The binder covered a patch of a GrlR family regulatory protein made mostly of beta strands. There, hydrophobic side chains lay among glycines and polar residues, while loops added an aspartate, a serine and a histidine.

Target sequence: MLDGFWTVSFSATTDMGAGVIAIQGGKATGGDSSFTYIGTITEDESGNFAGELKVDRHNNLLPAVIPGMDNYTLAISGRVSGASFEATGRVKGNESIQMTIKGKKVA

Starting minibinder, 70 residues: NSSPFSKETLQAMAGVYLYLVKNKGPDSETFQTFLSIMEKVEEEMDEEEREILEALLEIAKEAAEEFLSQ

The predicted pose of the binder on its target:
């Protein structure tokens, strides 16, 4: 079940990042020290989920995990099992850019 | 690492919190949803983790204000 608060790790090419995301009622809200993630995610009864997250920079303290991209939308698909999930994100409009996302539920 | 509340996690929470209050407003559904979940999560923190988050919120507030005021 996706509803909850998660720590997430994500990797694209050679870079890695970490953040948090809160999911409730199909709404996802989160971020890291440099970016916000806001969007919608739909989970089926088998634990598969899909959705979209808007990713926007909120400060210039650290470089982006995806070099040169400060604002983009990720198409997300994955599977949740217990207190863990794994997902793939693809940048809309630049589909060669993908990232692997793994989550651990905190609460 | 046994704690889910690493320094990086606390930094992310502070950044998102302040960004949402500044850009969506304190009365927005987006911020209120995040806040309600954060309040539940804070019950799982120890005192040191909460103190770190409070300090980071002050720093993130100043940084976000400088960025958004451009």
């Amino acid at each position: 079940m996706l509803d909850g608060f998660w720590t997430v790790s994500f990797s694209a090419t050679t870079d890695m990042g970490a953040g948090v995301i809160a999911i409730q009622g199909g709404k996802a809200t989160g971020g890291d020290s440099s970016f916000t993630y806001i969007g919608t995610i739909t989970e089926d009864e088998s634990g598969n989920f899909a959705g979209e997250l808007k990713v926007d920079r909120h400060n210039n303290l650290l470089p982006a995990v995806i070099p040169g991209m400060d604002n983009y939308t990720l198409a997300i698909s994955g599977r949740v099992s217990g207190a863990s999930f794994e997902a793939t994100g693809r940048v809309k409009g630049n589909e060669s850019i993908q990232m692997t996302i793994k989550g651990k539920k905190v609460a | 690492n046994s704690s889910p509340f690493s320094k990086e996690t606390l930094q992310a929470m502070a950044g998102v919190y302040l960004y949402l209050v500044k850009n969506k407003g304190p009365d927005s559904e987006t911020f209120q949803t995040f806040l309600s979940i954060m309040e539940k999560v804070e019950e799982e923190m120890d005192e040191e983790e909460r103190e770190i988050l409070e300090a980071l919120l002050e720093i993130a507030k100043e940084a976000a204000e400088e960025f958004l005021s451009q």

All structures and binding outcomes here were computed, and none was tested by experiment. Each round mutated the best design so far, called the reference. Mutated positions always belong to the binder.

## Round 1: M13->F + V16->T

Both mutations fell in helix 1. The starting design could not be placed reliably on the target, so the partners of M13 and V16 were unknown. Predicted binding strength for the variant seemed lower than for the reference. Its placement was also uncertain, leaving no contacts to explain the loss.

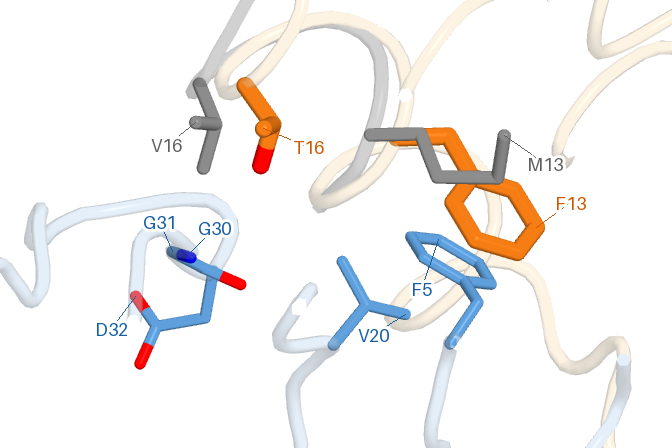
M13->F + V16->T with target F5, V20, G30, G31 and D32, showing old side chains in gray, new ones in orange and target residues in blue. Throughout, dashed lines are the polar contacts of just the one model drawn; the text counts only contacts that most of the models share.

## Round 2: M13->F

The aromatic substitution was next made alone, again with no known contacts for M13. The modeled interface bound worse. No dependable binding mode emerged to suggest why, but phenylalanine was unfavorable even without the change at position 16.

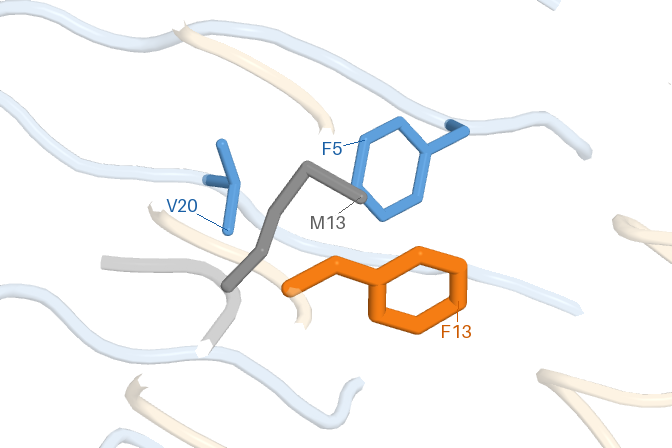
M13->F with target F5 and V20.

## Round 3: G15->A + T30->P

This pair changed G15 in helix 1 and T30 in helix 2, neither of which had established partners. The resulting binder was expected to bind more avidly than the reference, and replaced it.

The binder now had a well-defined position. P30 packed against target I38 and made a backbone hydrogen bond to target T29, while A15 only grazed target D32, S33 and H58. Alanine favors helices more than glycine does, and proline can suit a helix's first turn, so either mutation may have steadied the fold.

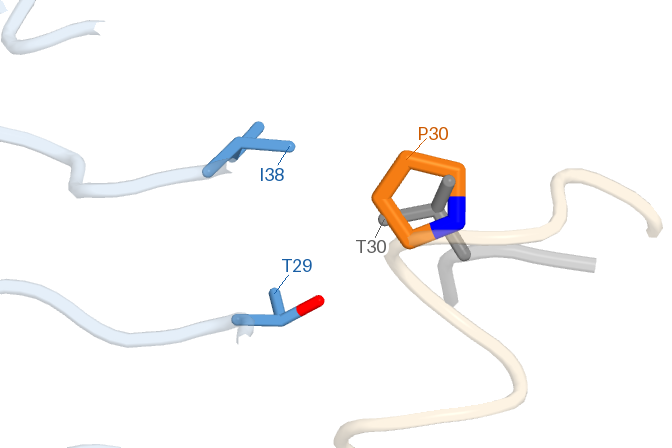
T30->P with target T29 and I38.

## Round 4: T33->I

T33, in helix 2, rested against target T29. With isoleucine there, computed binding strength seemed level with the reference, which was kept. I33 met target K27 instead, and binder P30 lost its hydrogen bond to target T29. The new packing may have roughly offset the losses.

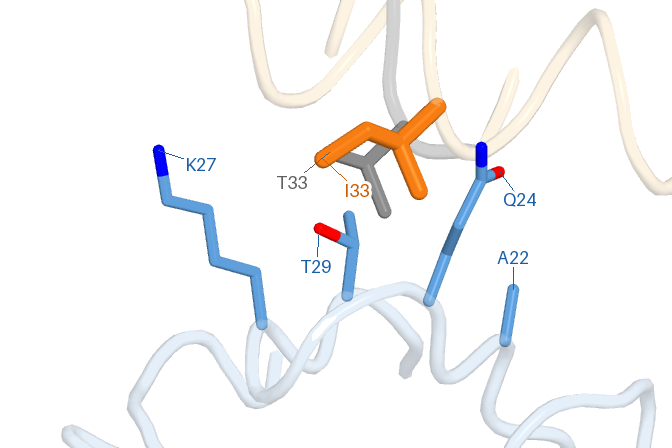
T33->I with target A22, Q24, K27 and T29.

## Round 5: E29->D + V41->M

In helix 2, E29 formed a salt bridge with target K27, and V41 touched target F5. With both mutated, the interface was predicted to bind worse. The variant had no reliable placement. The shorter aspartate may have reached the lysine poorly, or methionine may have crowded target F5, but the two effects could not be separated.

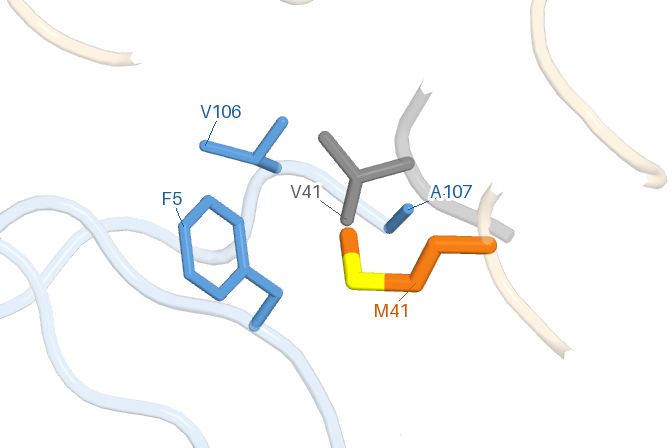
V41->M with target F5, V106 and A107.

## Round 6: V41->A

This mutation trimmed the valine lying against target F5 to a single methyl group. The binder was expected to bind about as avidly as the reference, so valine stayed. A41 still reached target F5, suggesting that this contact needed little bulk.

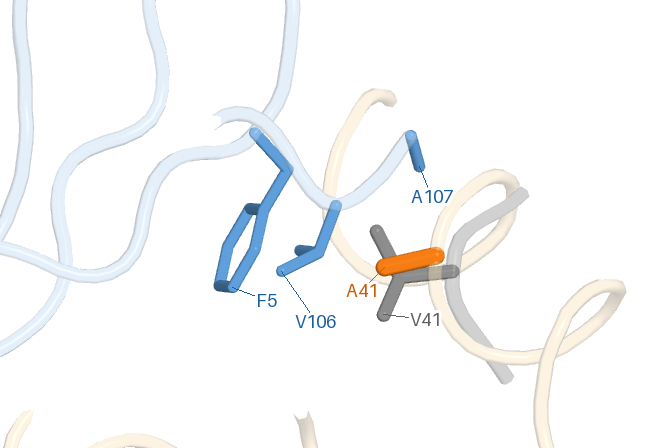
V41->A with target F5, V106 and A107.

## Round 7: L20->M + E44->W

L20 in helix 1 contacted target T29, while E44 in helix 2 just brushed target A107. Predicted binding strength for the double mutant appeared lower than for the reference. Its position became uncertain. Either a more flexible side chain at 20 or a bulky ring at 44 could have disturbed the fit.

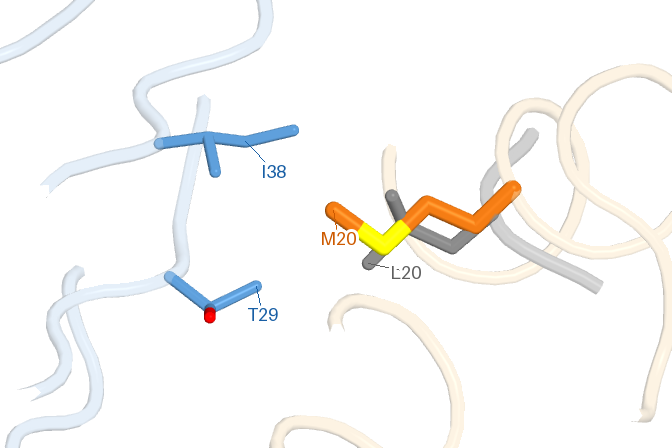
L20->M with target T29 and I38.

## Round 8: I37->G

I37, in helix 2, lay against target G4, F5 and A22, and glycine removed its side chain entirely. The modeled interface bound better, and this variant became the reference.

G37 made only glancing contact with target F5 and A22. Binder A12 also lost its contact with target V20, and binder S36 its hydrogen bond to target Q24. These losses did not explain the gain, though removing bulk may have let the helix sit more comfortably against the strands.

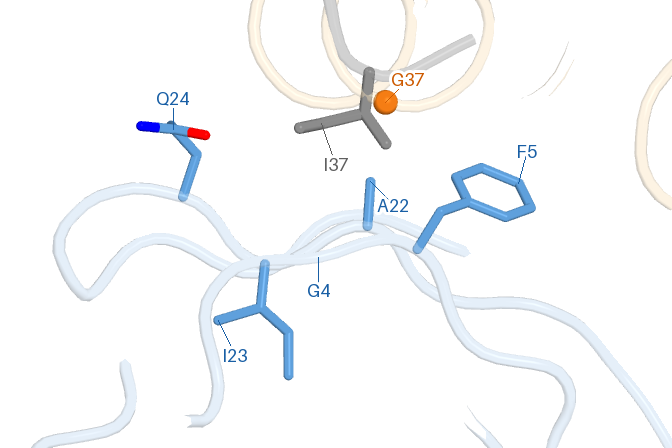
I37->G with target G4, F5, A22, I23 and Q24.

## Round 9: V16->Y + E44->Y

Tyrosines replaced V16, which sat over target G30 and G31, and E44, which skimmed target V106 and A107. This binder was expected to bind far less avidly than the reference. It could no longer be positioned with confidence. Glycines let a partner approach the backbone closely, so a ring at 16 may have been too large, although position 44 could also have contributed.

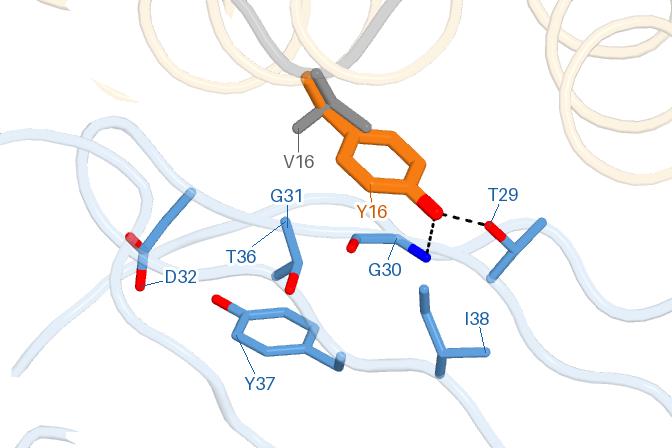
V16->Y with target T29, G30, G31, D32, T36, Y37 and I38.

## Round 10: P30->L

Leucine replaced the proline that touched target I38 and hydrogen-bonded through its backbone to target T29. Computed binding strength seemed lower than for the reference. L30 kept the I38 contact but lost the bond, and binder T33 came away from target K27 and T29. Proline's rigidity probably helped align this end of helix 2.

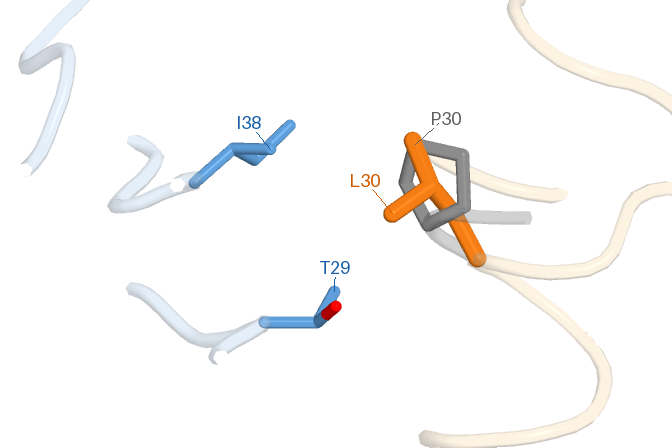
P30->L with target T29 and I38.

## Round 11: F34->E

F34, in helix 2, spanned target F5, V20, T29 and G30. With glutamate in its place, the interface was predicted to bind far worse. No trustworthy arrangement of the complex remained. The change probably both removed broad packing and brought a charge to a largely nonpolar patch.

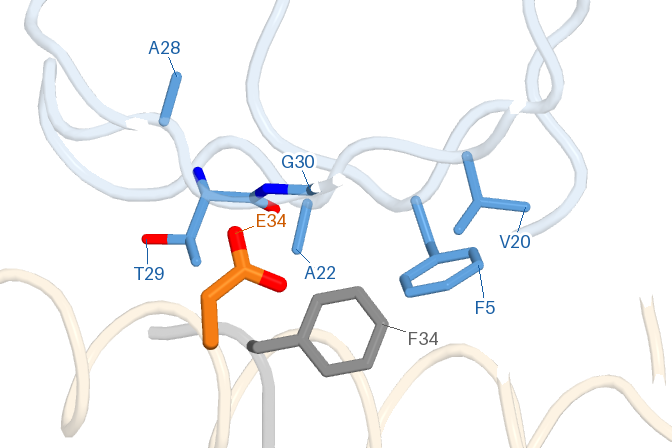
F34->E, laid onto the reference's pose, with target F5, V20, A22, A28, T29 and G30.

## Round 12: F34->L + V41->M

Leucine replaced the ring covering target F5, V20, T29 and G30, and methionine replaced V41, which by now touched target F5 and V106. The binder was expected to bind less avidly than the reference.

L34 retained only target T29, and M41 only target F5. Binder T9 and T33 gained contacts with target V20 and A28, respectively, while binder L20 lost target T29. Leucine probably covered too little of the patch, but its effect was not isolated from methionine's.

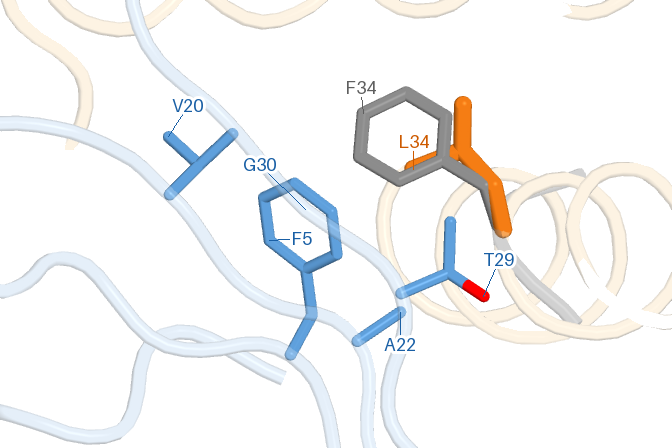
F34->L with target F5, V20, A22, T29 and G30.

## Round 13: F34->S

The same phenylalanine, lying across target F5, V20, T29 and G30, became a small, polar serine. Predicted binding strength seemed far lower than for the reference.

S34 touched only target T29. New contacts from binder A12 to target V20, and from binder F67 to target H58 and N59, did not compensate. Since an uncharged residue also fared badly, loss of the large hydrophobic ring was the likeliest common cause at this position.

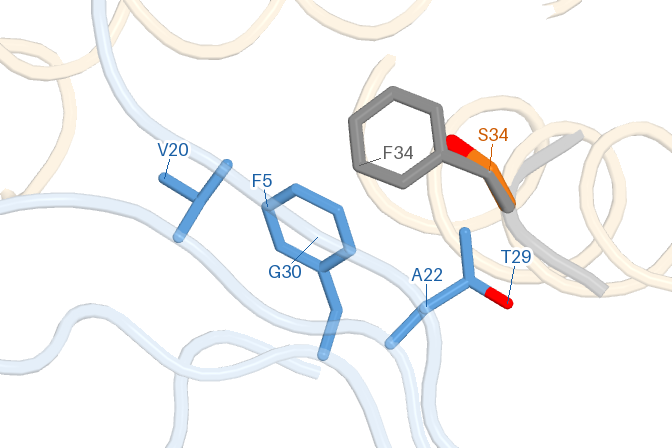
F34->S with target F5, V20, A22, T29 and G30.

## Round 14: T9->I + T33->I

T9 in helix 1 scarcely reached target T7 and V20, while T33 contacted target A22, K27 and T29. With isoleucine at both positions, the modeled interface bound better, and both mutations were carried forward.

I9 packed against target T7, G19 and V20, whereas I33 kept the threonine's partners. This suggested that fuller hydrophobic contact at 9 helped, but T9->I was never tried alone, and round 4 had tested T33->I in a different background.

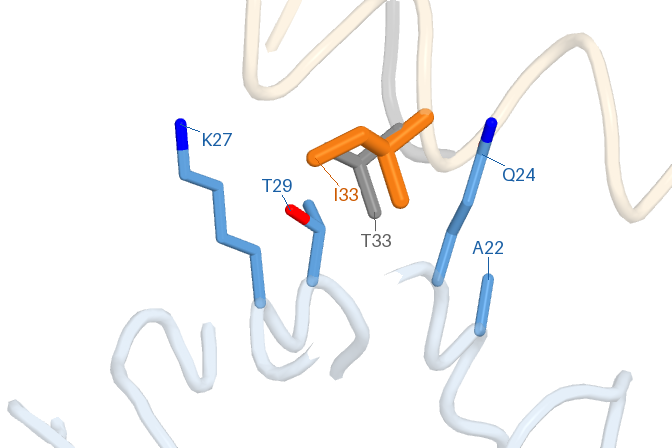
T33->I with target A22, Q24, K27 and T29.

## Round 15: A15->N

A15 lightly touched target loop residues D32, S33 and H58. The binder with asparagine there was expected to bind about as avidly as the reference, and alanine stayed. N15 packed against target S33 and H58 and hydrogen-bonded to the S33 backbone. That bond may only have repaid the cost of stripping water from the amide.

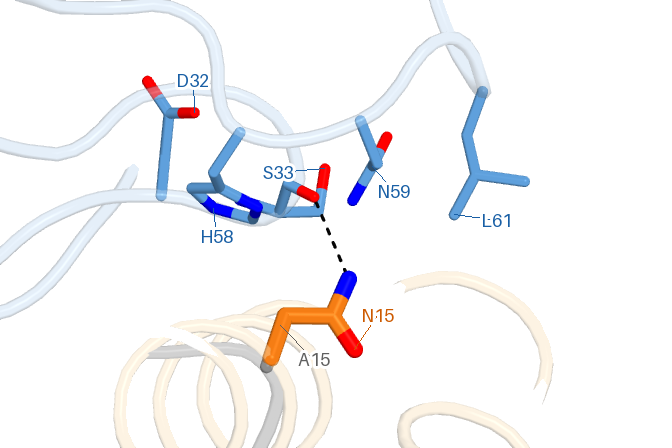
A15->N with target D32, S33, H58, N59 and L61.

## Round 16: I33->L

I33, in contact with target A22, K27 and T29, was exchanged for its isomer. Computed binding strength appeared level with the reference, which was retained. L33 kept target A22 and K27 and traded T29 for Q24, suggesting that this site accepted either branching pattern.

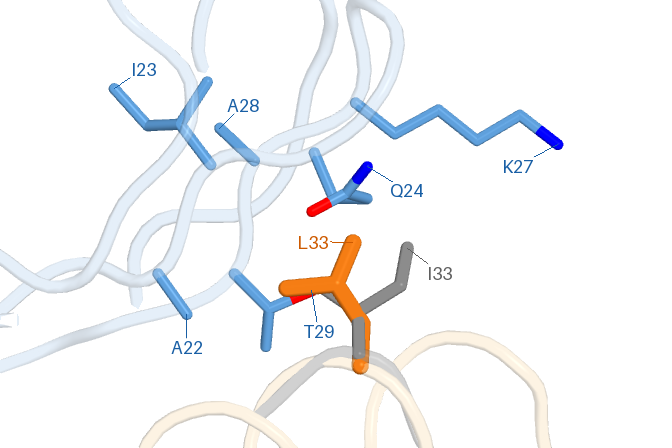
I33->L with target A22, I23, Q24, K27, A28 and T29.

## Round 17: A12->N

A12, in helix 1, sat against target D32. For the asparagine variant, the interface was predicted to bind worse. N12 kept that contact and added a hydrogen bond to the backbone of target S33, but binder I9 lost target G19. The larger polar group may have shifted the helix at a cost the new bond could not cover.

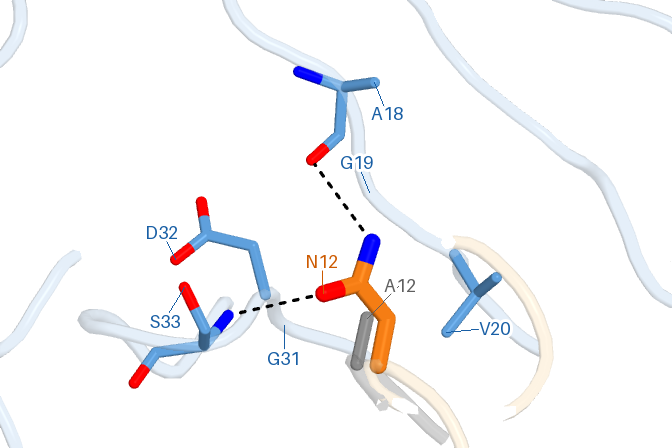
A12->N with target A18, G19, V20, G31, D32 and S33.

## Round 18: V41->A

Alanine was tried again at 41, where valine now contacted both F5 and V106 of the target. The binder was expected to bind more avidly than the reference, and the mutation was kept.

A41 touched only target F5, so added contacts did not explain the gain. The same mutation had been neutral in round 6. The intervening changes at 9, 33 and 37 may have reseated the helix so that a smaller residue fitted better.

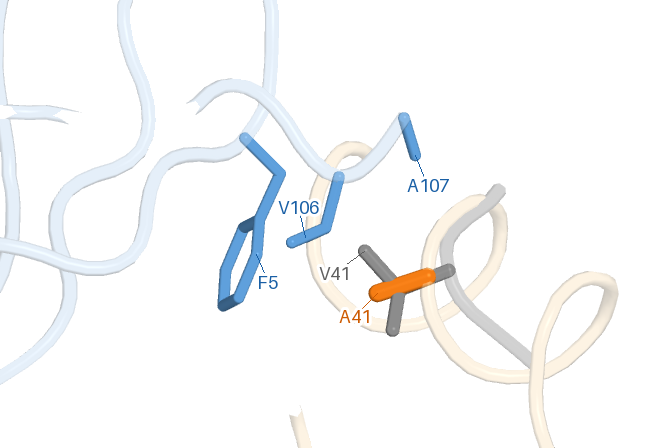
V41->A with target F5, V106 and A107.

## The resulting design

The best design came from round 18 and carried T9->I + G15->A + T30->P + T33->I + I37->G + V41->A. It was predicted to bind far better than the start, with a confidently modeled interface.

Final sequence: NSSPFSKEILQAMAAVYLYLVKNKGPDSEPFQIFLSGMEKAEEEMDEEEREILEALLEIAKEAAEEFLSQ

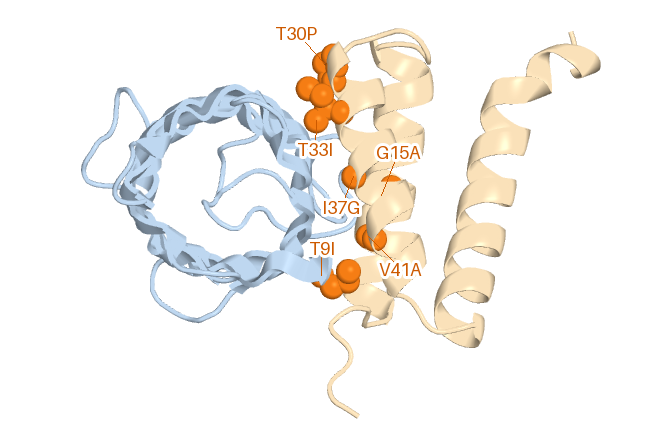
The whole final complex, with the target in pale blue, the binder in pale orange and side chains that differ from the start as orange spheres.

## What the predictions favored

The clearest preference was for phenylalanine at binder position 34, covering target F5, V20, T29 and G30. Helix 1 supplied aliphatic packing around it, with I9 on target T7, G19 and V20, M13 on target F5 and V20, compact V16 over target G30 and G31, and L20 on target T29. Binder Y19 met target T36 and H58, and binder P4 and F5 met target V106, though these three were never varied.

In helix 2, the favored design had proline at 30, with its backbone bond to target T29, and kept E29 paired with target K27. Isoleucine and leucine served about equally at 33. Small residues were preferred elsewhere: glycine at 37, alanine at 12 in helix 1 and, in the later background, alanine at 41.

The predictions argued against polar or charged residues at 34, phenylalanine at 13 and leucine at 30. Aromatics at 16 and 44 and methionine at 20 or 41 were also suspect, though tested only in pairs. Extra hydrogen bonds to the target's S33 backbone brought no predicted benefit. Overall, the models favored one broad aromatic contact, aliphatic packing around it, and small side chains where space appeared limited.